# Reading an antibody interface on a Brevibacterium MGMT family protein

The target is an MGMT family protein from Brevibacterium, possibly just one domain of it. The site combines its N-terminal helix, neighboring helical patches and a loop toward the C-terminus, mixing acidic and hydrophobic side chains.

Target: MDELRAELVLRAAESVPAGRIAPYGMLGRITGTGARFVGRVMAVYGREVPWWRVTNAKGELPPELLTRAREKWHLEGIPLDPPSARIRRCLADEDELRCRWEPRITDIVGATDPVDAGDRTTTEGGP

Starting antibody Fv: VH: EVQLVESGGGVVQPGGSLRLSCVASGFTSNARTLNWVRQAPGKGLEWVAFVGKYEKLIYYAESVRGRFTISRDDSKNTVFLQMDSLRPEDTAIYYCAKYQLISFYSPGGFYFAHWGQGTLVTVSS VL: QSALTQPASVSGSPGQSITISCTGTTSDVGGLKYVSWYQQHPGKAPKAIIFDVSKRPSGISNRFSGSKFGNTASLTISGLQAEDEADYYCAAPISSVSVLFGGGTKVTVL

Co-folded model of the target and the binder:
Amino acid sequence: MDELRAELVLRAAESVPAGRIAPYGMLGRITGTGARFVGRVMAVYGREVPWWRVTNAKGELPPELLTRAREKWHLEGIPLDPPSARIRRCLADEDELRCRWEPRITDIVGATDPVDAGDRTTTEGGP
Amino acid sequence: EVQLVESGGGVVQPGGSLRLSCVASGFTSNARTLNWVRQAPGKGLEWVAFVGKYEKLIYYAESVRGRFTISRDDSKNTVFLQMDSLRPEDTAIYYCAKYQLISFYSPGGFYFAHWGQGTLVTVSS
Amino acid sequence: QSALTQPASVSGSPGQSITISCTGTTSDVGGLKYVSWYQQHPGKAPKAIIFDVSKRPSGISNRFSGSKFGNTASLTISGLQAEDEADYYCAAPISSVSVLFGGGTKVTVL
Repeated sequence: MDELRAELVLRAAESVPAGRIAPYGMLGRITGTGARFVGRVMAVYGREVPWWRVTNAKGELPPELLTRAREKWHLEGIPLDPPSARIRRCLADEDELRCRWEPRITDIVGATDPVDAGDRTTTEGGP
Repeated sequence: EVQLVESGGGVVQPGGSLRLSCVASGFTSNARTLNWVRQAPGKGLEWVAFVGKYEKLIYYAESVRGRFTISRDDSKNTVFLQMDSLRPEDTAIYYCAKYQLISFYSPGGFYFAHWGQGTLVTVSS
Repeated sequence: QSALTQPASVSGSPGQSITISCTGTTSDVGGLKYVSWYQQHPGKAPKAIIFDVSKRPSGISNRFSGSKFGNTASLTISGLQAEDEADYYCAAPISSVSVLFGGGTKVTVL
């Protein structure tokens, strides 16, 4: 697994505000890693972050986590029981989440915008 | 802007211990990923250890596994390398060094963008 | 134990171009997919001069260029100057956090 990108994902998960949910796809877009990689990172390393705030697109978690997740959801006012009916009411705002995340990763991507490093490498091929 | 300052080097006998420190500045107060890289006298560079923010994200070179322990104090932006059971082949300048990703789109791509000045460890009988 | 293979030394006259090779040993090093180069003057820390095969960090002279063909990466120094006299190391990631360095090349400016 790419552990430096796993750090990026875990720090994005930590940036999700209490009472809000970020689907794997949202974190995947923010970190530039994709939803599948986010799911793998959460499965392997997720215990150290607010994992109950990170779900699939339907607001679902693995069944073995549901008892603990419901406790956390209750404490934070997250209405995911039943999950699919209510995820819209607690989705994190992707742009706000990106703004919370970017200052937290400067030790890996530098103090400048992470997009600047990528843009420099794609100047020839970029739109 | 990013500055890394090592300290704690010295002379020690085989089997002894030393603790190195690396103080980081010039980025967020959460300086959470760092490496140690060493260079034996007249020799090349060798990666030694990495510490990330999370407990499962700590890694060692095989040559030091079980003898060296990397840790951090985020309140002081400091990373430590505890070196136990030191051997003559551990004699080196120890640099702290910091990865930077080459881009979001290049899985497994990074380089050492920042280096400290180094601290000398001498293990002699 | 394994290192990327570099020549022990390379020399050139002021104003000339020199090239330092760096050869990988396996396909899991990716044919040096993410090779980086470091300059080290005597008594000083290493400094990154090339990353991602051919890209220069901010502040690095365009006299330094990098390339790759197959399992061999190359660092070229054009317009050789006395200040370029140093040791040069290539490096490549061999896992997500571990790095393999070359043995180093001493550049002498004649």

All structures are computed, and every statement about binding is a prediction from a modeled interface, not a measurement. Antibody residues are marked HC (heavy chain) or LC (light chain), and unmarked residues belong to the target. Numbering is sequential along each chain. Each candidate is built on, and compared with, the current lead.

## The N-terminal helix and the rim

The first candidate combines HC Y105K and LC V97P. HC Y105 only grazes R5, and LC V97 only grazes E3. The pair is predicted to bind more tightly and becomes the current lead. HC K105 makes no lasting contact, while LC P97 settles against E3 in a shifted pose. Proline may steady CDR-L3, though neither edit is tested alone here.

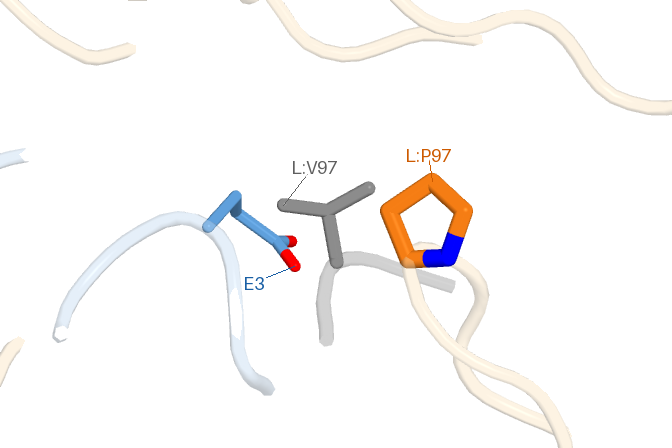
LC V97P near E3, with the old binder overlaid on the new pose (old side chain gray, new orange, target residues blue). These views use one predicted model apiece and draw its polar contacts as dashes; some don't hold up in repeat predictions, and the text doesn't count them.

Next come HC Y99M, where the tyrosine rests against L4, and LC K55H, at a position without stable target contact. Predicted binding is essentially unchanged, so the current lead stays. HC M99 still meets L4 and LC H55 remains unengaged, suggesting that covering L4 does not require an aromatic ring.

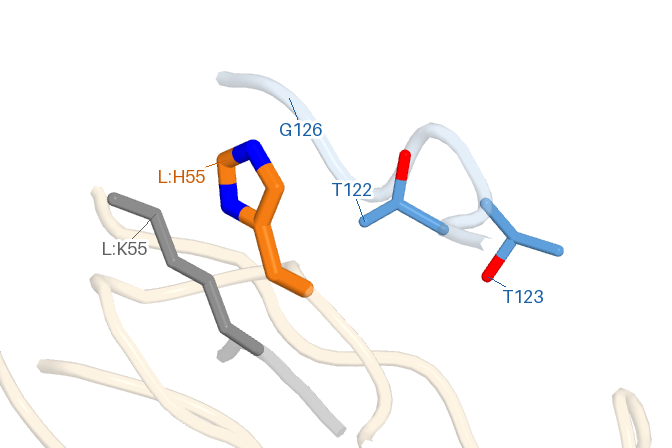
LC K55H with T122, T123 and G126.

HC T28H replaces a threonine hydrogen-bonded to T106, and its partner LC P57Q changes a residue that makes no regular contact. This candidate is predicted to bind more weakly. Neither new side chain engages the target, so the lost hydrogen bond is a possible cause. However, that bond also disappears in the previous candidate without a net cost.

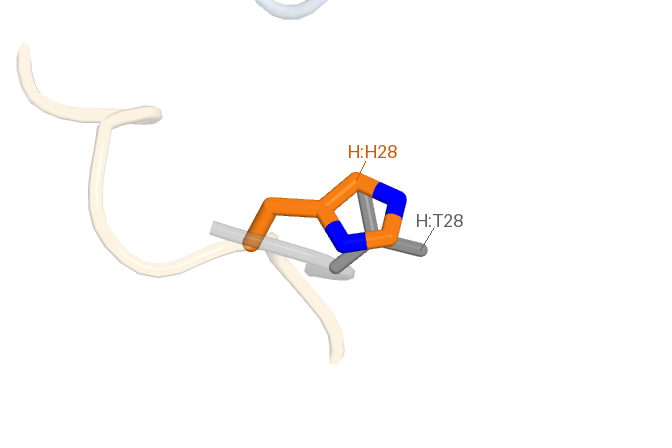
HC T28H, with the old binder overlaid on the new pose and no target residue close enough to draw.

HC T33K and HC F50H alter a threonine lying against E7 and I108 and a phenylalanine lying against L4. The prediction is weaker binding. HC K33 forms salt bridges with E3 and E7, and HC H50 hydrogen-bonds to E3, but position 50 leaves L4 and HC K98 loses its salt bridge to D107. The new polar contacts may not repay the cost of shedding water and uncovering a leucine.

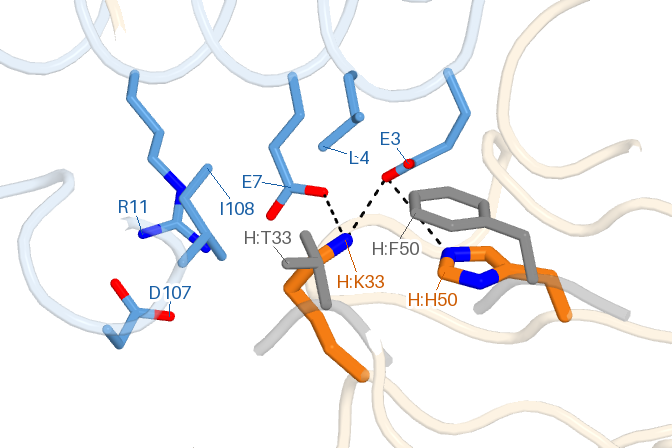
HC T33K and HC F50H among E3, L4, E7, R11, D107 and I108.

HC L57I comes with LC S58G. The leucine spans E3, A6, E7 and Y45, while the serine has no persistent contact. Together they are predicted to bind more weakly. HC I57 keeps E7 and Y45 but gives up E3 and A6, and LC G58 stays uninvolved. Isoleucine branches closer to the backbone and probably fits this surface less well.

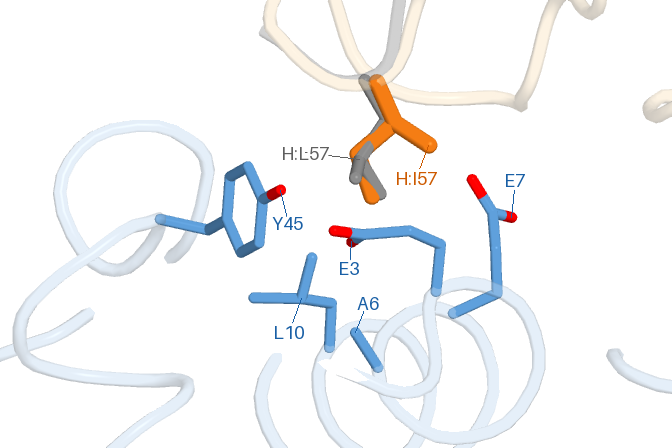
HC L57I beside E3, A6, E7, L10 and Y45.

## CDR-H2 and CDR-H3

HC Y54S and HC F104W change two aromatics. HC Y54 nestles among E7, L10, R11, E14, E48 and V49, hydrogen-bonding to E14 and the R11 backbone, while HC F104 leans on T31 and W101. The result is predicted to bind far more weakly. No reliable pose emerges, so new contacts cannot be read. Serine likely leaves the tyrosine's niche empty, although the bulkier tryptophan could contribute.

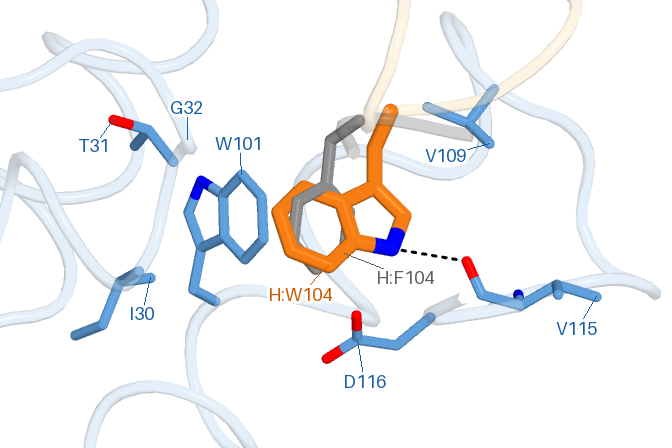
HC F104W near T31, W101 and V109.

Another candidate carries HC Y59R, HC Y99I and HC F104K. HC Y59 merely brushes E3, HC Y99 contacts L4, and HC F104 contacts T31 and W101. It is predicted to bind more tightly and takes over as the current lead. HC R59 forms a salt bridge with E3 and hydrogen-bonds to the M1 backbone, and HC I99 keeps L4 covered. HC K104 lies along W101 and I105 and pairs with E102. Long cationic side chains plausibly suit these spots because they offer both a hydrocarbon surface and a charge, but the three edits share the credit.

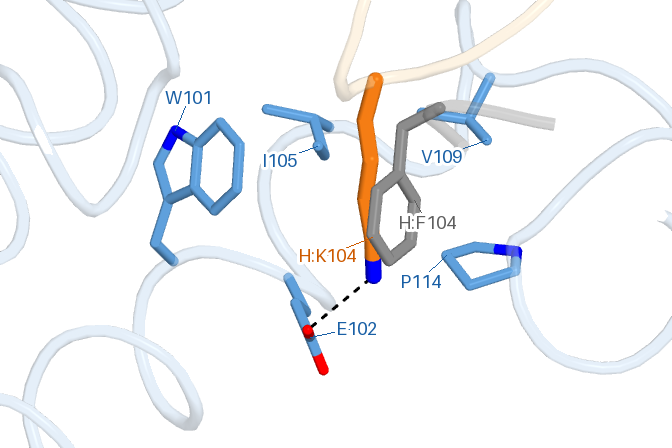
HC F104K with W101, E102 and I105, the old binder overlaid on the new pose.

Consider HC K53P with HC Y54F. The lysine has a salt bridge to E14 and a backbone hydrogen bond to E7, and the tyrosine hydrogen-bonds to E14 and the backbone of L10 and R11. Much weaker binding is predicted. HC F54 stays in the niche and HC P53 touches E7, but those polar links are gone. Proline lacks a backbone NH and phenylalanine lacks a hydroxyl, so filling the space appears insufficient.

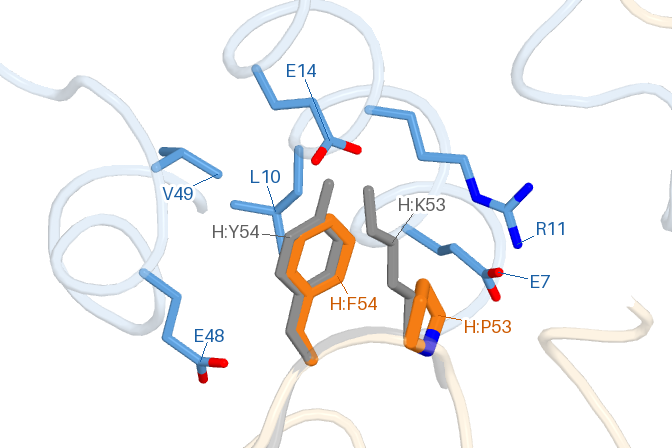
HC K53P and HC Y54F with E7, L10, R11, E14, E48 and V49.

HC G52N and HC K98F replace a glycine that skims E7 and a lysine that contacts D107 and hydrogen-bonds to its backbone. This pair is predicted to bind much more weakly, and the model finds no dependable pose. Phenylalanine cannot supply the lysine's hydrogen bond, and asparagine may crowd CDR-H2, but both explanations are conjecture.

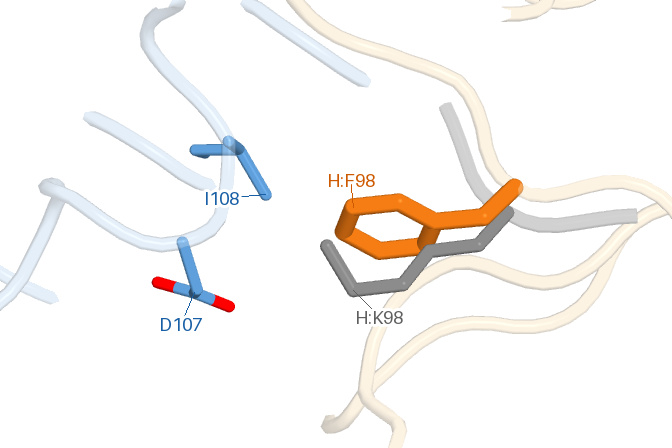
HC K98F near D107 and I108.

## Around E7, R11 and the D107 loop

HC R32Y is paired with HC Q100V. The arginine contacts D107 and hydrogen-bonds to the backbone of the target's R104, while lying against the similarly charged R11. The glutamine touches V109 and G110 and hydrogen-bonds to the V109 backbone. Tighter binding is predicted, making this the current lead. Both new residues touch the target only lightly, so added contacts do not explain the gain. Relief of repulsion with R11 might.

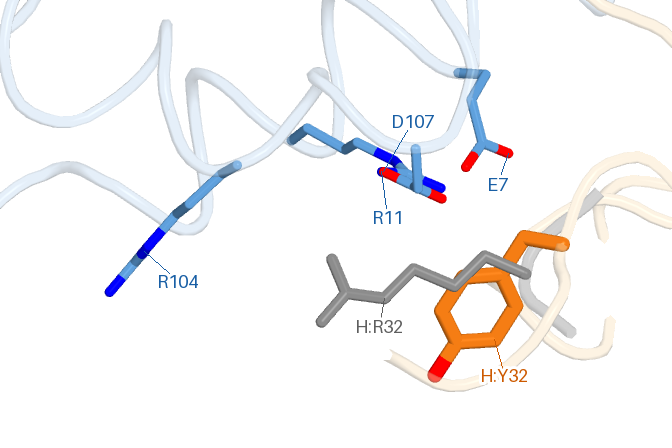
HC R32Y with the target's E7, R11, R104 and D107.

In HC T33R plus HC L57M, the threonine starts against I108 and the leucine against E3, A6, E7 and Y45. The combination is predicted to bind far more weakly. HC R33 makes salt bridges to E7 and D107 but approaches R11, and HC M57 loses E3. Meanwhile, HC K53 loses its hydrogen bond to E7 and HC Y54 loses its hold on R11. As with lysine at HC 33, a long cation may disturb more than it adds.

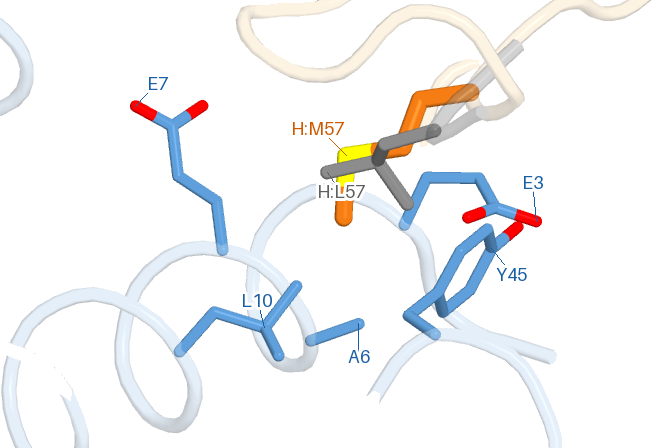
HC L57M beside E3, A6, E7, L10 and Y45.

HC G52Y, HC I99T and HC V100F arrive together. The glycine is in slight contact with E7, the isoleucine covers L4, and the valine brushes I108, V109 and G110. Predicted binding is much weaker, with no trustworthy pose. Two added rings could cause crowding, and threonine offers L4 less hydrophobic surface, but the effects cannot be separated.

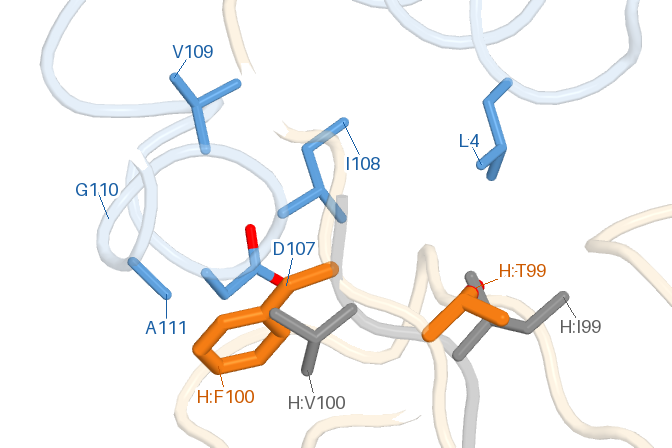
HC I99T and HC V100F near L4, D107, I108, V109 and G110.

HC G52S edits the same glycine beside E7, now with HC L101F. That leucine sits among L4, L8, I108 and V109, its backbone hydrogen-bonded to those of I108 and G110. The candidate is predicted to bind far more weakly. It adopts a different pose, in which HC S52 hydrogen-bonds to E7 and HC F101 moves to T106 and D107. The ring may not fit the leucine's hydrophobic pocket, though the serine could also be responsible.

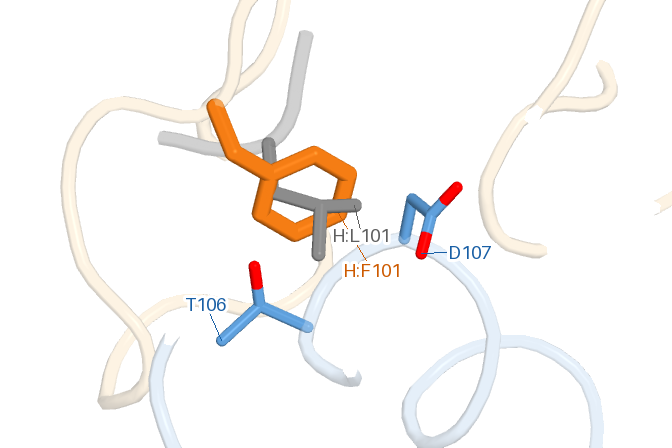
HC L101F with T106 and D107, the old binder overlaid on the new pose.

HC K104F and LC P97V restore two starting residues. The lysine contacts W101 and I105 and pairs with E102, and the proline rests on E3 and L4. This version is predicted to bind more weakly. LC V97 keeps the proline's contacts, whereas HC F104 turns to L8, V109 and R120, and HC L101 loses L8 and V109. Losing the E102 salt bridge is a plausible cause, though loop flexibility may also matter.

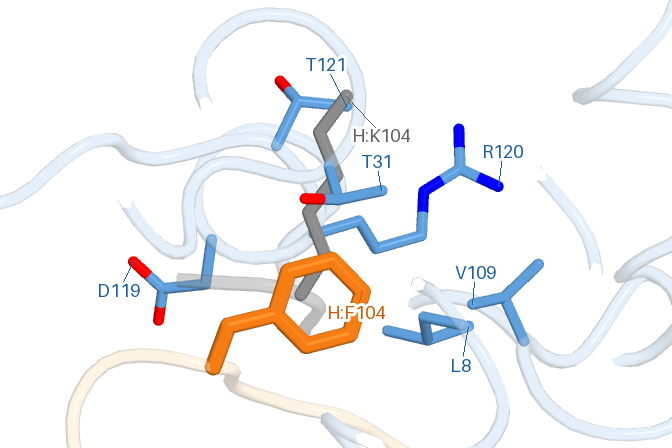
HC K104F near L8, V109 and R120, the old binder overlaid on the new pose.

## The whole interface

The best design carries HC R32Y, HC Y59R, HC Y99I, HC Q100V, HC F104K, HC Y105K and LC V97P. It is predicted to bind far more tightly than the starting antibody, with a confidently modeled interface.

Final Fv: VH: EVQLVESGGGVVQPGGSLRLSCVASGFTSNAYTLNWVRQAPGKGLEWVAFVGKYEKLIRYAESVRGRFTISRDDSKNTVFLQMDSLRPEDTAIYYCAKIVLISKKSPGGFYFAHWGQGTLVTVSS VL: QSALTQPASVSGSPGQSITISCTGTTSDVGGLKYVSWYQQHPGKAPKAIIFDVSKRPSGISNRFSGSKFGNTASLTISGLQAEDEADYYCAAPISSPSVLFGGGTKVTVL

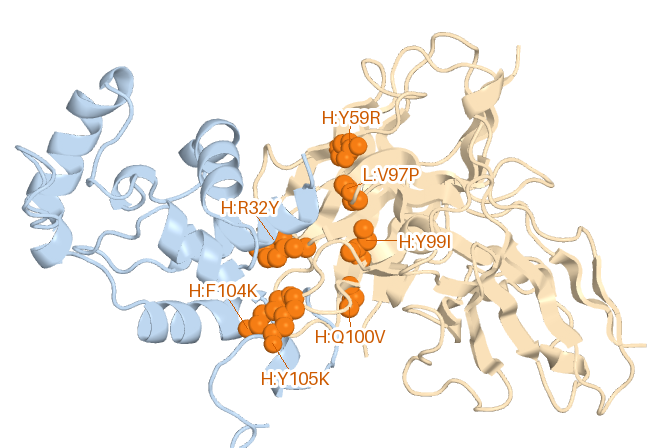
The final complex, with the target pale blue, the binder pale orange and side chains that differ from the start as orange spheres.

The predictions favor a hydrophobic center, with HC F50, HC I99, HC F110 and LC P97 around L4, and a leucine at HC 101 joining L4 and L8 to I108 and V109. Beside it, they favor tyrosine at HC 54, supplying both ring and hydroxyl, and leucine at HC 57 against Y45. Positive charge fits where HC R59 meets E3, HC K53 meets E14 and HC K104 meets E102, while HC K98 hydrogen-bonds to the D107 backbone.

Since the edits come in groups, the warnings are inferences. The predictions argue against adding a side chain at HC 52, placing long cations at HC 33, keeping arginine at HC 32 next to R11, enlarging HC L101, or giving up the hydrogen bonds of HC K53 and HC Y54.